# Nanobody mutations against a DUF1858 domain-containing protein

Target, a DUF1858 domain-containing protein: MEKVTADSSIIETVQMHPEIVNIFMQYGLGCIGCMAANFETIGQGAAAHGIDVEALIADINDCIAEVEGNDKKEAK

Starting nanobody (both chains numbered sequentially): DVQLQASGGGSVQAGGSLRLSCVASQNIFSFFYEGWYRQVPGSQRERVALIANDVTVYAGSVEGRFTISRDNAKNSIYLQMNNLKPEDSAVYYCRARAHSSYWGQGTQVTVSS

The predicted pose of the binder on its target:
């Protein structure tokens, strides 16, 4: 499973993981369409708004992992 | 800082229903996701249901029987539990996650055969 990074596409990431939309809103990035129109990557959009990109990415990946849950990962 | 108050537990016969409620002391829109977890003595707490944005997920053992929901006007999340089984007996905890996790105090659910 690939982790989301600052270089990940805004549009592709939201399409793959709709659960993370509220995280963008909580960081003050509520208009994803506006972000995608002006920025290609999550890192570019976050930096333009003065947001801690590392914190944002960590919270995004935590949410994705929790949604996927341990029920889907059985082997080492 | 953030307070979660869980309620709605109790004793019920197998096949019965219960609805758990969890009221937050602040606007639940300020959280990244919310969920219900359960624990029996001697075991780790397990995820039962989660809601993140408009996405809901459930543990396989409860899918089709339990429904998580939220009411933003009441700062509340709920767990509707139908067709309860003895193995559903546990202490149920609500969780709200932001930069930290916040947990309710737990509410006991006991299902008799």
């Amino acid at each position: 499973m690939e982790k989301v990074t600052a270089d990940s596409s805004i549009i592709e990431t939201v399409q793959m993981h709709p659960e993370i939309v509220n995280i963008f809103m909580q960081y003050g990035l509520g208009c994803i369409g506006c972000m995608a129109a002006n920025f290609e990557t999550i890192g570019q959009g976050a930096a333009a708004h003065g947001i801690d990109v590392e914190a944002l990415i960590a919270d995004i990946n935590d949410c994705i992992a929790e949604v996927e849950g341990n029920d889907k990962k059985e082997a080492k | 800082d953030v307070q979660l108050q869980a309620s709605g537990g109790g004793s019920v016969q197998a096949g019965g229903s219960l609805r758990l409620s969890c009221v937050a002391s602040q606007n639940i829109f300020s959280f990244f996701y919310e969920g219900w977890y359960r624990q029996v003595p001697g075991s780790q707490r397990e995820r039962v249901a989660l809601i993140a944005n408009d996405v809901t997920v459930y543990a396989g053992s409860v899918e089709g029987r339990f429904t998580i929901s939220r009411d933003n006007a009441k700062n509340s999340i709920y767990l509707q539990m139908n067709n309860l089984k003895p193995e559903d007996s546990a202490v149920y905890y609500c969780r709200a996650r932001a930069h930290s996790s916040y947990w309710g105090q737990g509410t006991q659910v006991t299902v008799s055969s």

The structures and binding changes described here were predicted computationally, not measured.

## The CDR1 and CDR2 loops

The first variant combined F29W in CDR1 with A52G and N53I in CDR2, and was predicted to weaken binding. The nanobody's N53 had hydrogen-bonded to the backbone of target P18 and lain against E19 and V21. Isoleucine, lacking a polar group, only grazed target N22. G52 lost alanine's contact with target E19, and W29 lost a backbone hydrogen bond to target Q26. Any of these losses could have contributed.

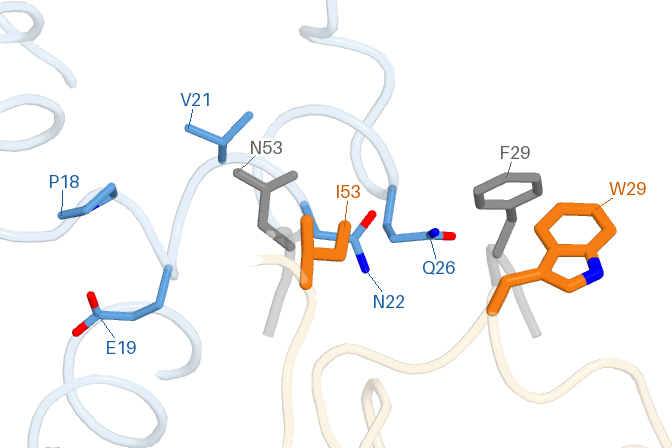
N53I and F29W near target P18, E19, V21, N22 and Q26, with old side chains gray, new ones orange and target residues blue. Dashes in these pictures mark polar contacts in a single prediction; the text follows the consensus of the predictions, so the two can differ.

F29H, V55I and S101D together raised predicted affinity, and this variant became the working design. The slightly larger I55 kept valine's contacts with target P18 and E19. H29 gave up the bond to target Q26, and CDR3 position 101 made no lasting contact before or after, so the contacts did not explain the gain.

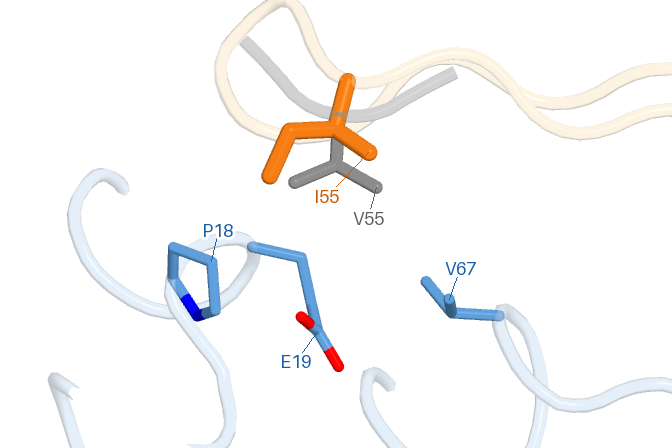
V55I beside target P18, E19 and V67.

The CDR1 pair F31L and Y33N brought a large predicted loss, and the complex could not be modelled reliably. F31 had only brushed target N22, whereas Y33 had hydrogen-bonded to target D62 and rested against D62, C63 and E66. The shorter asparagine probably could not span that surface, though the two mutations were not separated.

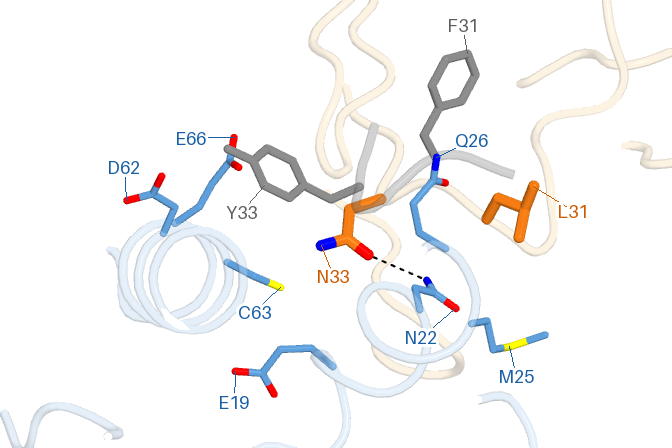
Y33N and F31L near target N22, Q26, D62, C63 and E66.

## CDR3 and the aromatic contacts

H99F, in CDR3, was predicted to stabilize the complex and was carried forward. Histidine had touched only target Y27, while phenylalanine lay against both Y27 and Q26. A larger, less polar ring probably covered this patch of helix better.

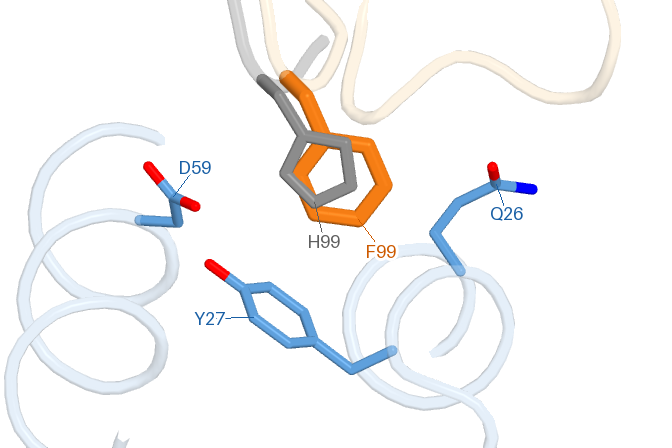
H99F beside target Q26, Y27 and D59.

Predicted affinity was lower with F32M in CDR1 and L50F in CDR2. Methionine kept the ring's contacts with target I23, Q26 and D59 and added Y27, while F50, like leucine, met target E66 and V67. However, the nanobody shifted. Its R47 gained a salt bridge to target E66, but its Y33 lost hold of target D62 and E66, which may have outweighed the new contacts.

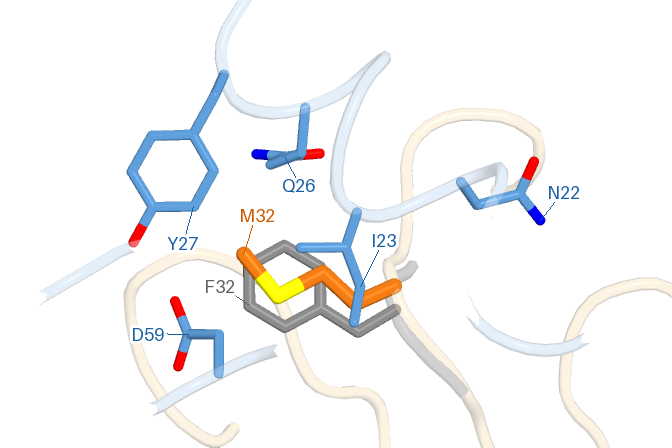
F32M among target N22, I23, Q26, Y27 and D59.

Y33D alone was predicted to be severely damaging, leaving no dependable model of the complex. It removed the ring and hydroxyl that had engaged target D62, C63 and E66. It also introduced a negative charge where two target carboxylates lay, so both lost contact and repulsion were likely.

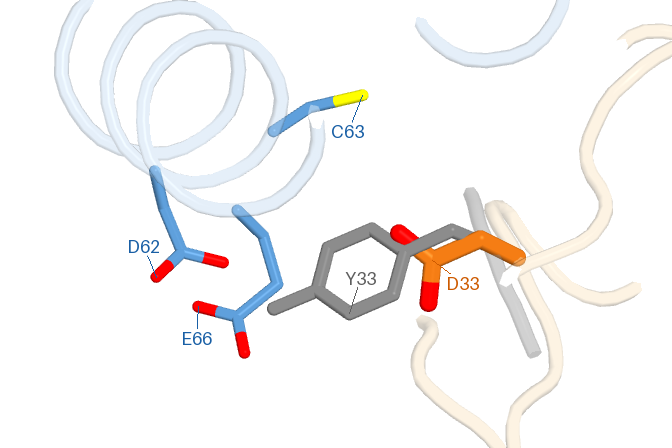
Y33D laid onto the earlier design's pose, beside target D62, C63 and E66.

Combining S30N and F32L in CDR1 with R95F in CDR3 was predicted to weaken binding greatly, and the nanobody's placement became uncertain. S30 had hydrogen-bonded to target Q26, F32 had covered target I23, Q26 and D59, and R95 had formed a salt bridge with target E66. Phenylalanine could not replace that charge pair, but the loss could not be assigned to one mutation.

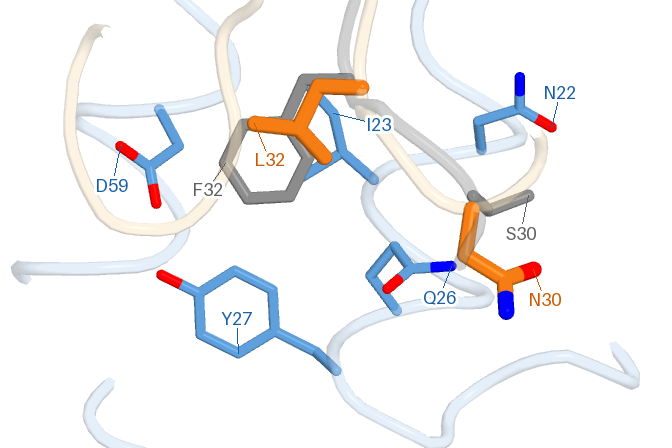
F32L and S30N laid onto the earlier design's pose, near target N22, I23, Q26, Y27 and D59.

A large predicted loss followed F32W, Y33H and L50W, with no trustworthy binding arrangement. The two tryptophans may have crowded the places where F32 had met target I23 and L50 had met target V67. Histidine may also have been too short to reproduce the bond from Y33 to target D62.

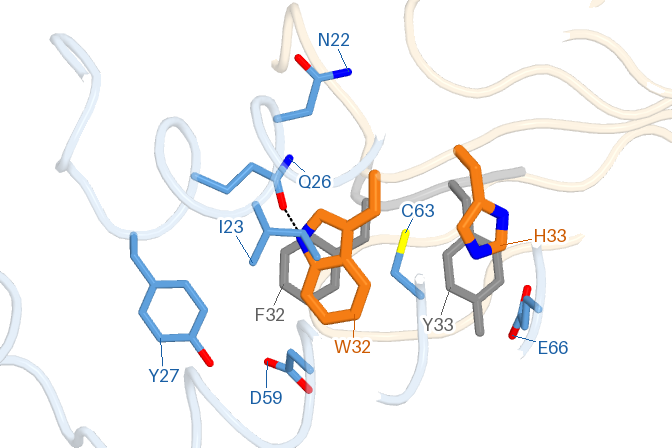
F32W and Y33H near target I23, Q26, D59, C63 and E66.

R97Y with F99Y, both in CDR3, was predicted to destabilize the complex sharply, and the model settled on no clear orientation. R97 had formed salt bridges with target D59 and D62, which neutral tyrosine could not do. That seemed a likelier cause than the hydroxyl added to the ring beside target Q26 and Y27, although neither change was tried alone.

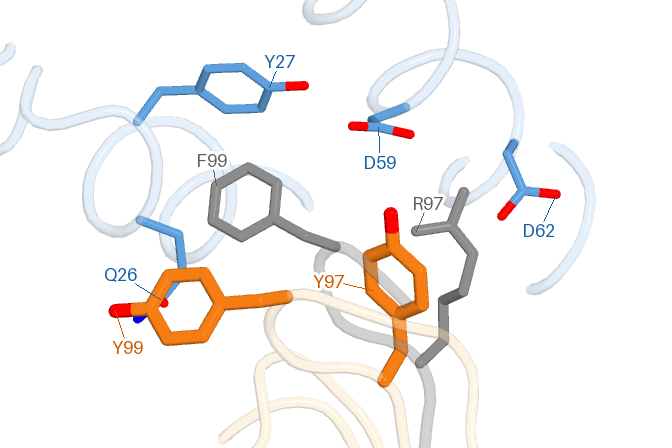
R97Y and F99Y laid onto the earlier design's pose, near target Q26, Y27, D59 and D62.

## The patch around target I23, Q26 and Y27

With F32T as the only mutation, predicted affinity was much lower. Threonine still reached target I23 but no longer Q26 or D59. Elsewhere, the nanobody's Y33 lost its close fit against target D62, and its N53 lost contact with target N22. This suggested that the broad ring both filled its own site and helped seat other residues.

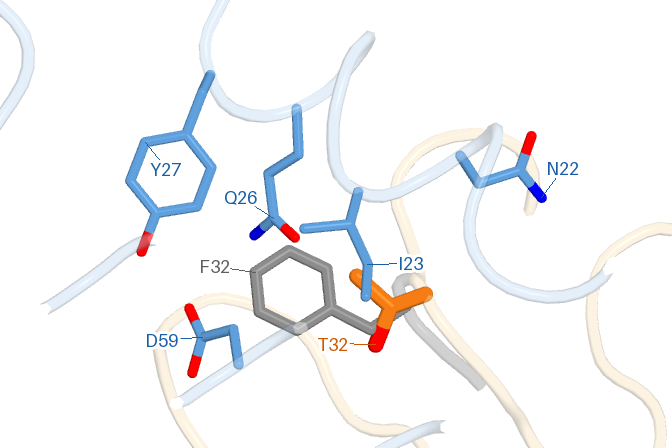
F32T among target N22, I23, Q26, Y27 and D59.

The variant carrying F32K and L50Y was predicted to be highly damaging and could not be positioned reliably. Although target D59 was nearby, lysine brought a charge to a site that included nonpolar I23, probably a poor exchange for a ring. Tyrosine may also have been too bulky where L50 had met target E66 and V67.

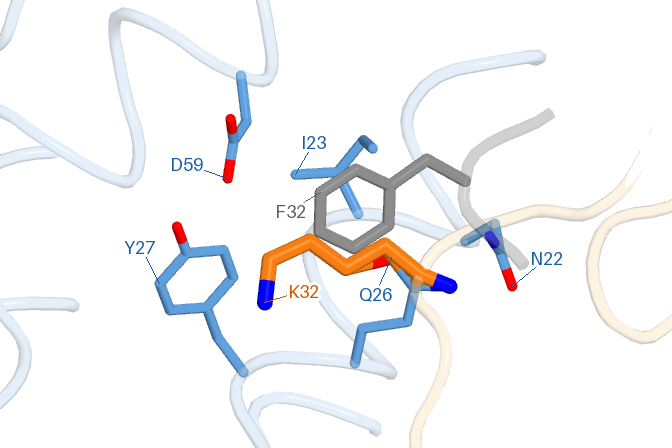
F32K among target N22, I23, Q26, Y27 and D59.

F99D produced a steep predicted loss, with no credible bound structure. Aspartate offered little surface to replace the ring against target Q26 and Y27, and target D59 may have repelled it. Of the three residues compared directly at position 99, the predictions placed phenylalanine above histidine and far above aspartate, consistent with a preference for a nonpolar ring.

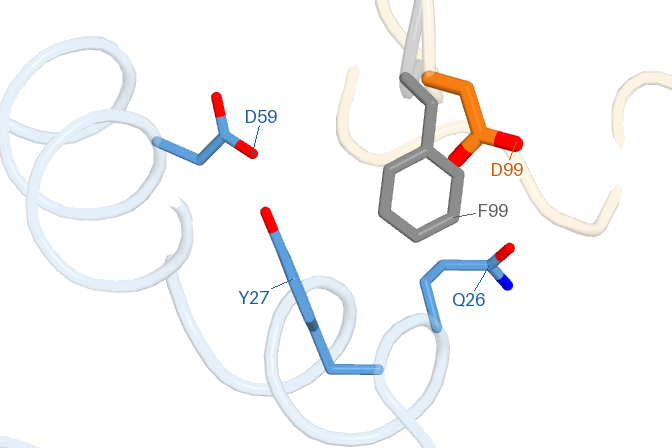
F99D laid onto the earlier design's pose, beside target Q26, Y27 and D59.

## Across the three binding loops

F32L, A52L and the reversion I55V were together predicted to weaken binding greatly, leaving the geometry of the complex unresolved. Leucine offered target I23, Q26 and D59 less surface than F32 had, and L52 may have crowded target E19, which alanine had touched. Valine at 55 had already contacted target P18 and E19 in the starting design, making it a less likely cause.

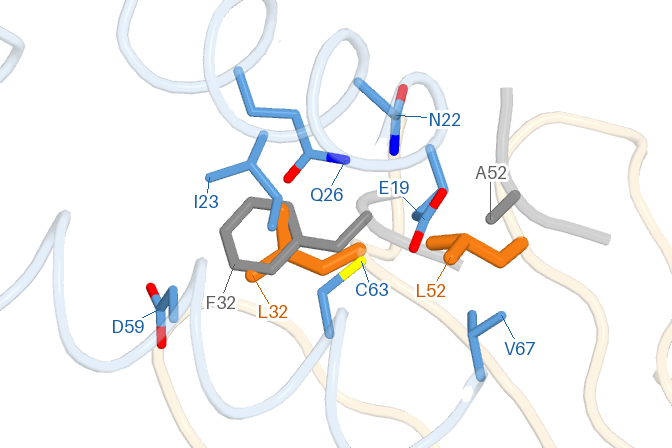
F32L and A52L near target E19, N22, I23, Q26 and D59.

H29F, restoring the original CDR1 residue, and S100G in CDR3 were jointly predicted to be advantageous, and both entered the working design. Neither position touched the target consistently before or after, but the nanobody's F31 gained contact with target Q26. An indirect change in loop shape was possible, though the contacts could not show which mutation helped.

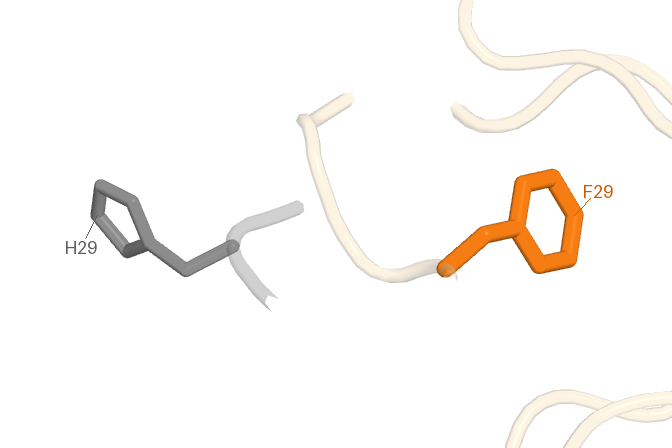
H29F, with the old nanobody laid onto the new pose and no target residue close enough to be drawn.

Predicted affinity fell sharply with S30D, Y33I and R95A, and no convincing complex emerged. S30 had by then only skimmed target N22 and Q26. The other two mutations removed the groups that had hydrogen-bonded to target D62 and formed a salt bridge with target E66, probably leaving this acidic stretch short of partners.

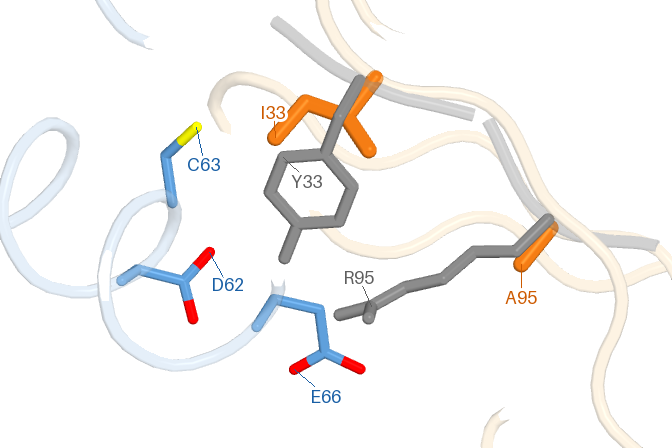
Y33I and R95A laid onto the earlier design's pose, beside target D62, C63 and E66.

F32Y paired with N53R was predicted to destabilize the complex substantially. Y32 kept the contacts with target I23, Q26 and D59 and added a hydrogen bond to D59. R53, however, touched only target V21, losing asparagine's bond to the P18 backbone and its contacts with E19 and N22. This pointed toward N53R, without establishing that F32Y alone would be tolerated.

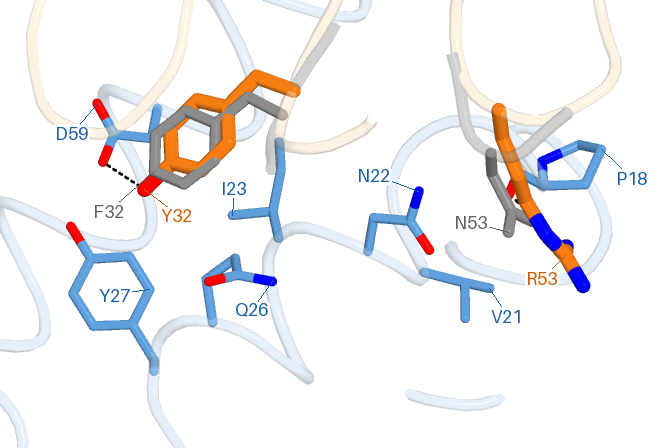
F32Y and N53R near target P18, V21, N22, I23, Q26 and D59.

## What the predictions favored

The best design carried V55I, H99F, S100G and S101D, with position 29 back to phenylalanine. Its interface was modelled confidently, and its predicted affinity was much higher than that of the starting nanobody.

Its sequence: DVQLQASGGGSVQAGGSLRLSCVASQNIFSFFYEGWYRQVPGSQRERVALIANDITVYAGSVEGRFTISRDNAKNSIYLQMNNLKPEDSAVYYCRARAFGDYWGQGTQVTVSS

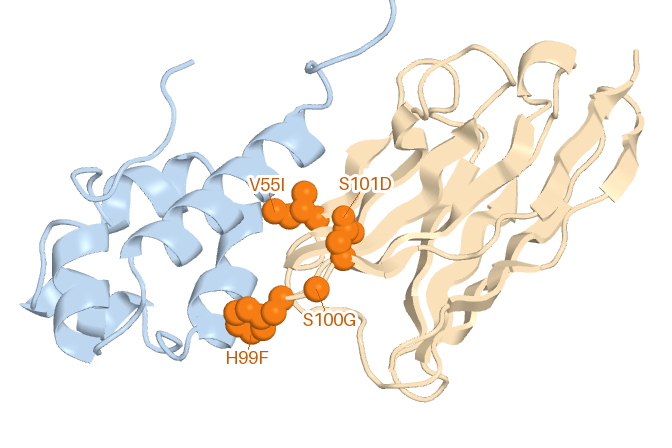
The whole final complex, with the target pale blue, the nanobody pale orange and side chains that differ from the start as orange spheres.

The predictions favored phenylalanine at nanobody position 32, against target I23, Q26 and D59, and at 99, against target Q26 and Y27. They also favored Y33, whose ring and hydroxyl engaged target D62, C63 and E66. Single mutations supported all three choices.

Evidence elsewhere came from combined mutations or modelled contacts. The target's acidic D59, D62 and E66 were matched by positive charges from nanobody R97 and R95, while framework Y37 and R47 supplied hydrogen bonds around target E66 and V67. In CDR2, the favored design had a compact amide, N53, bonded to the target P18 backbone. Medium-sized aliphatic side chains flanked it, with I55 against target P18 and E19, and L50 and V57 against target V67.

The predictions argued most directly against aspartate at nanobody position 33 or 99 and a small polar residue at 32. More tentatively, they argued against removing the arginines at 95 and 97, replacing N53, or putting an aromatic ring at 50.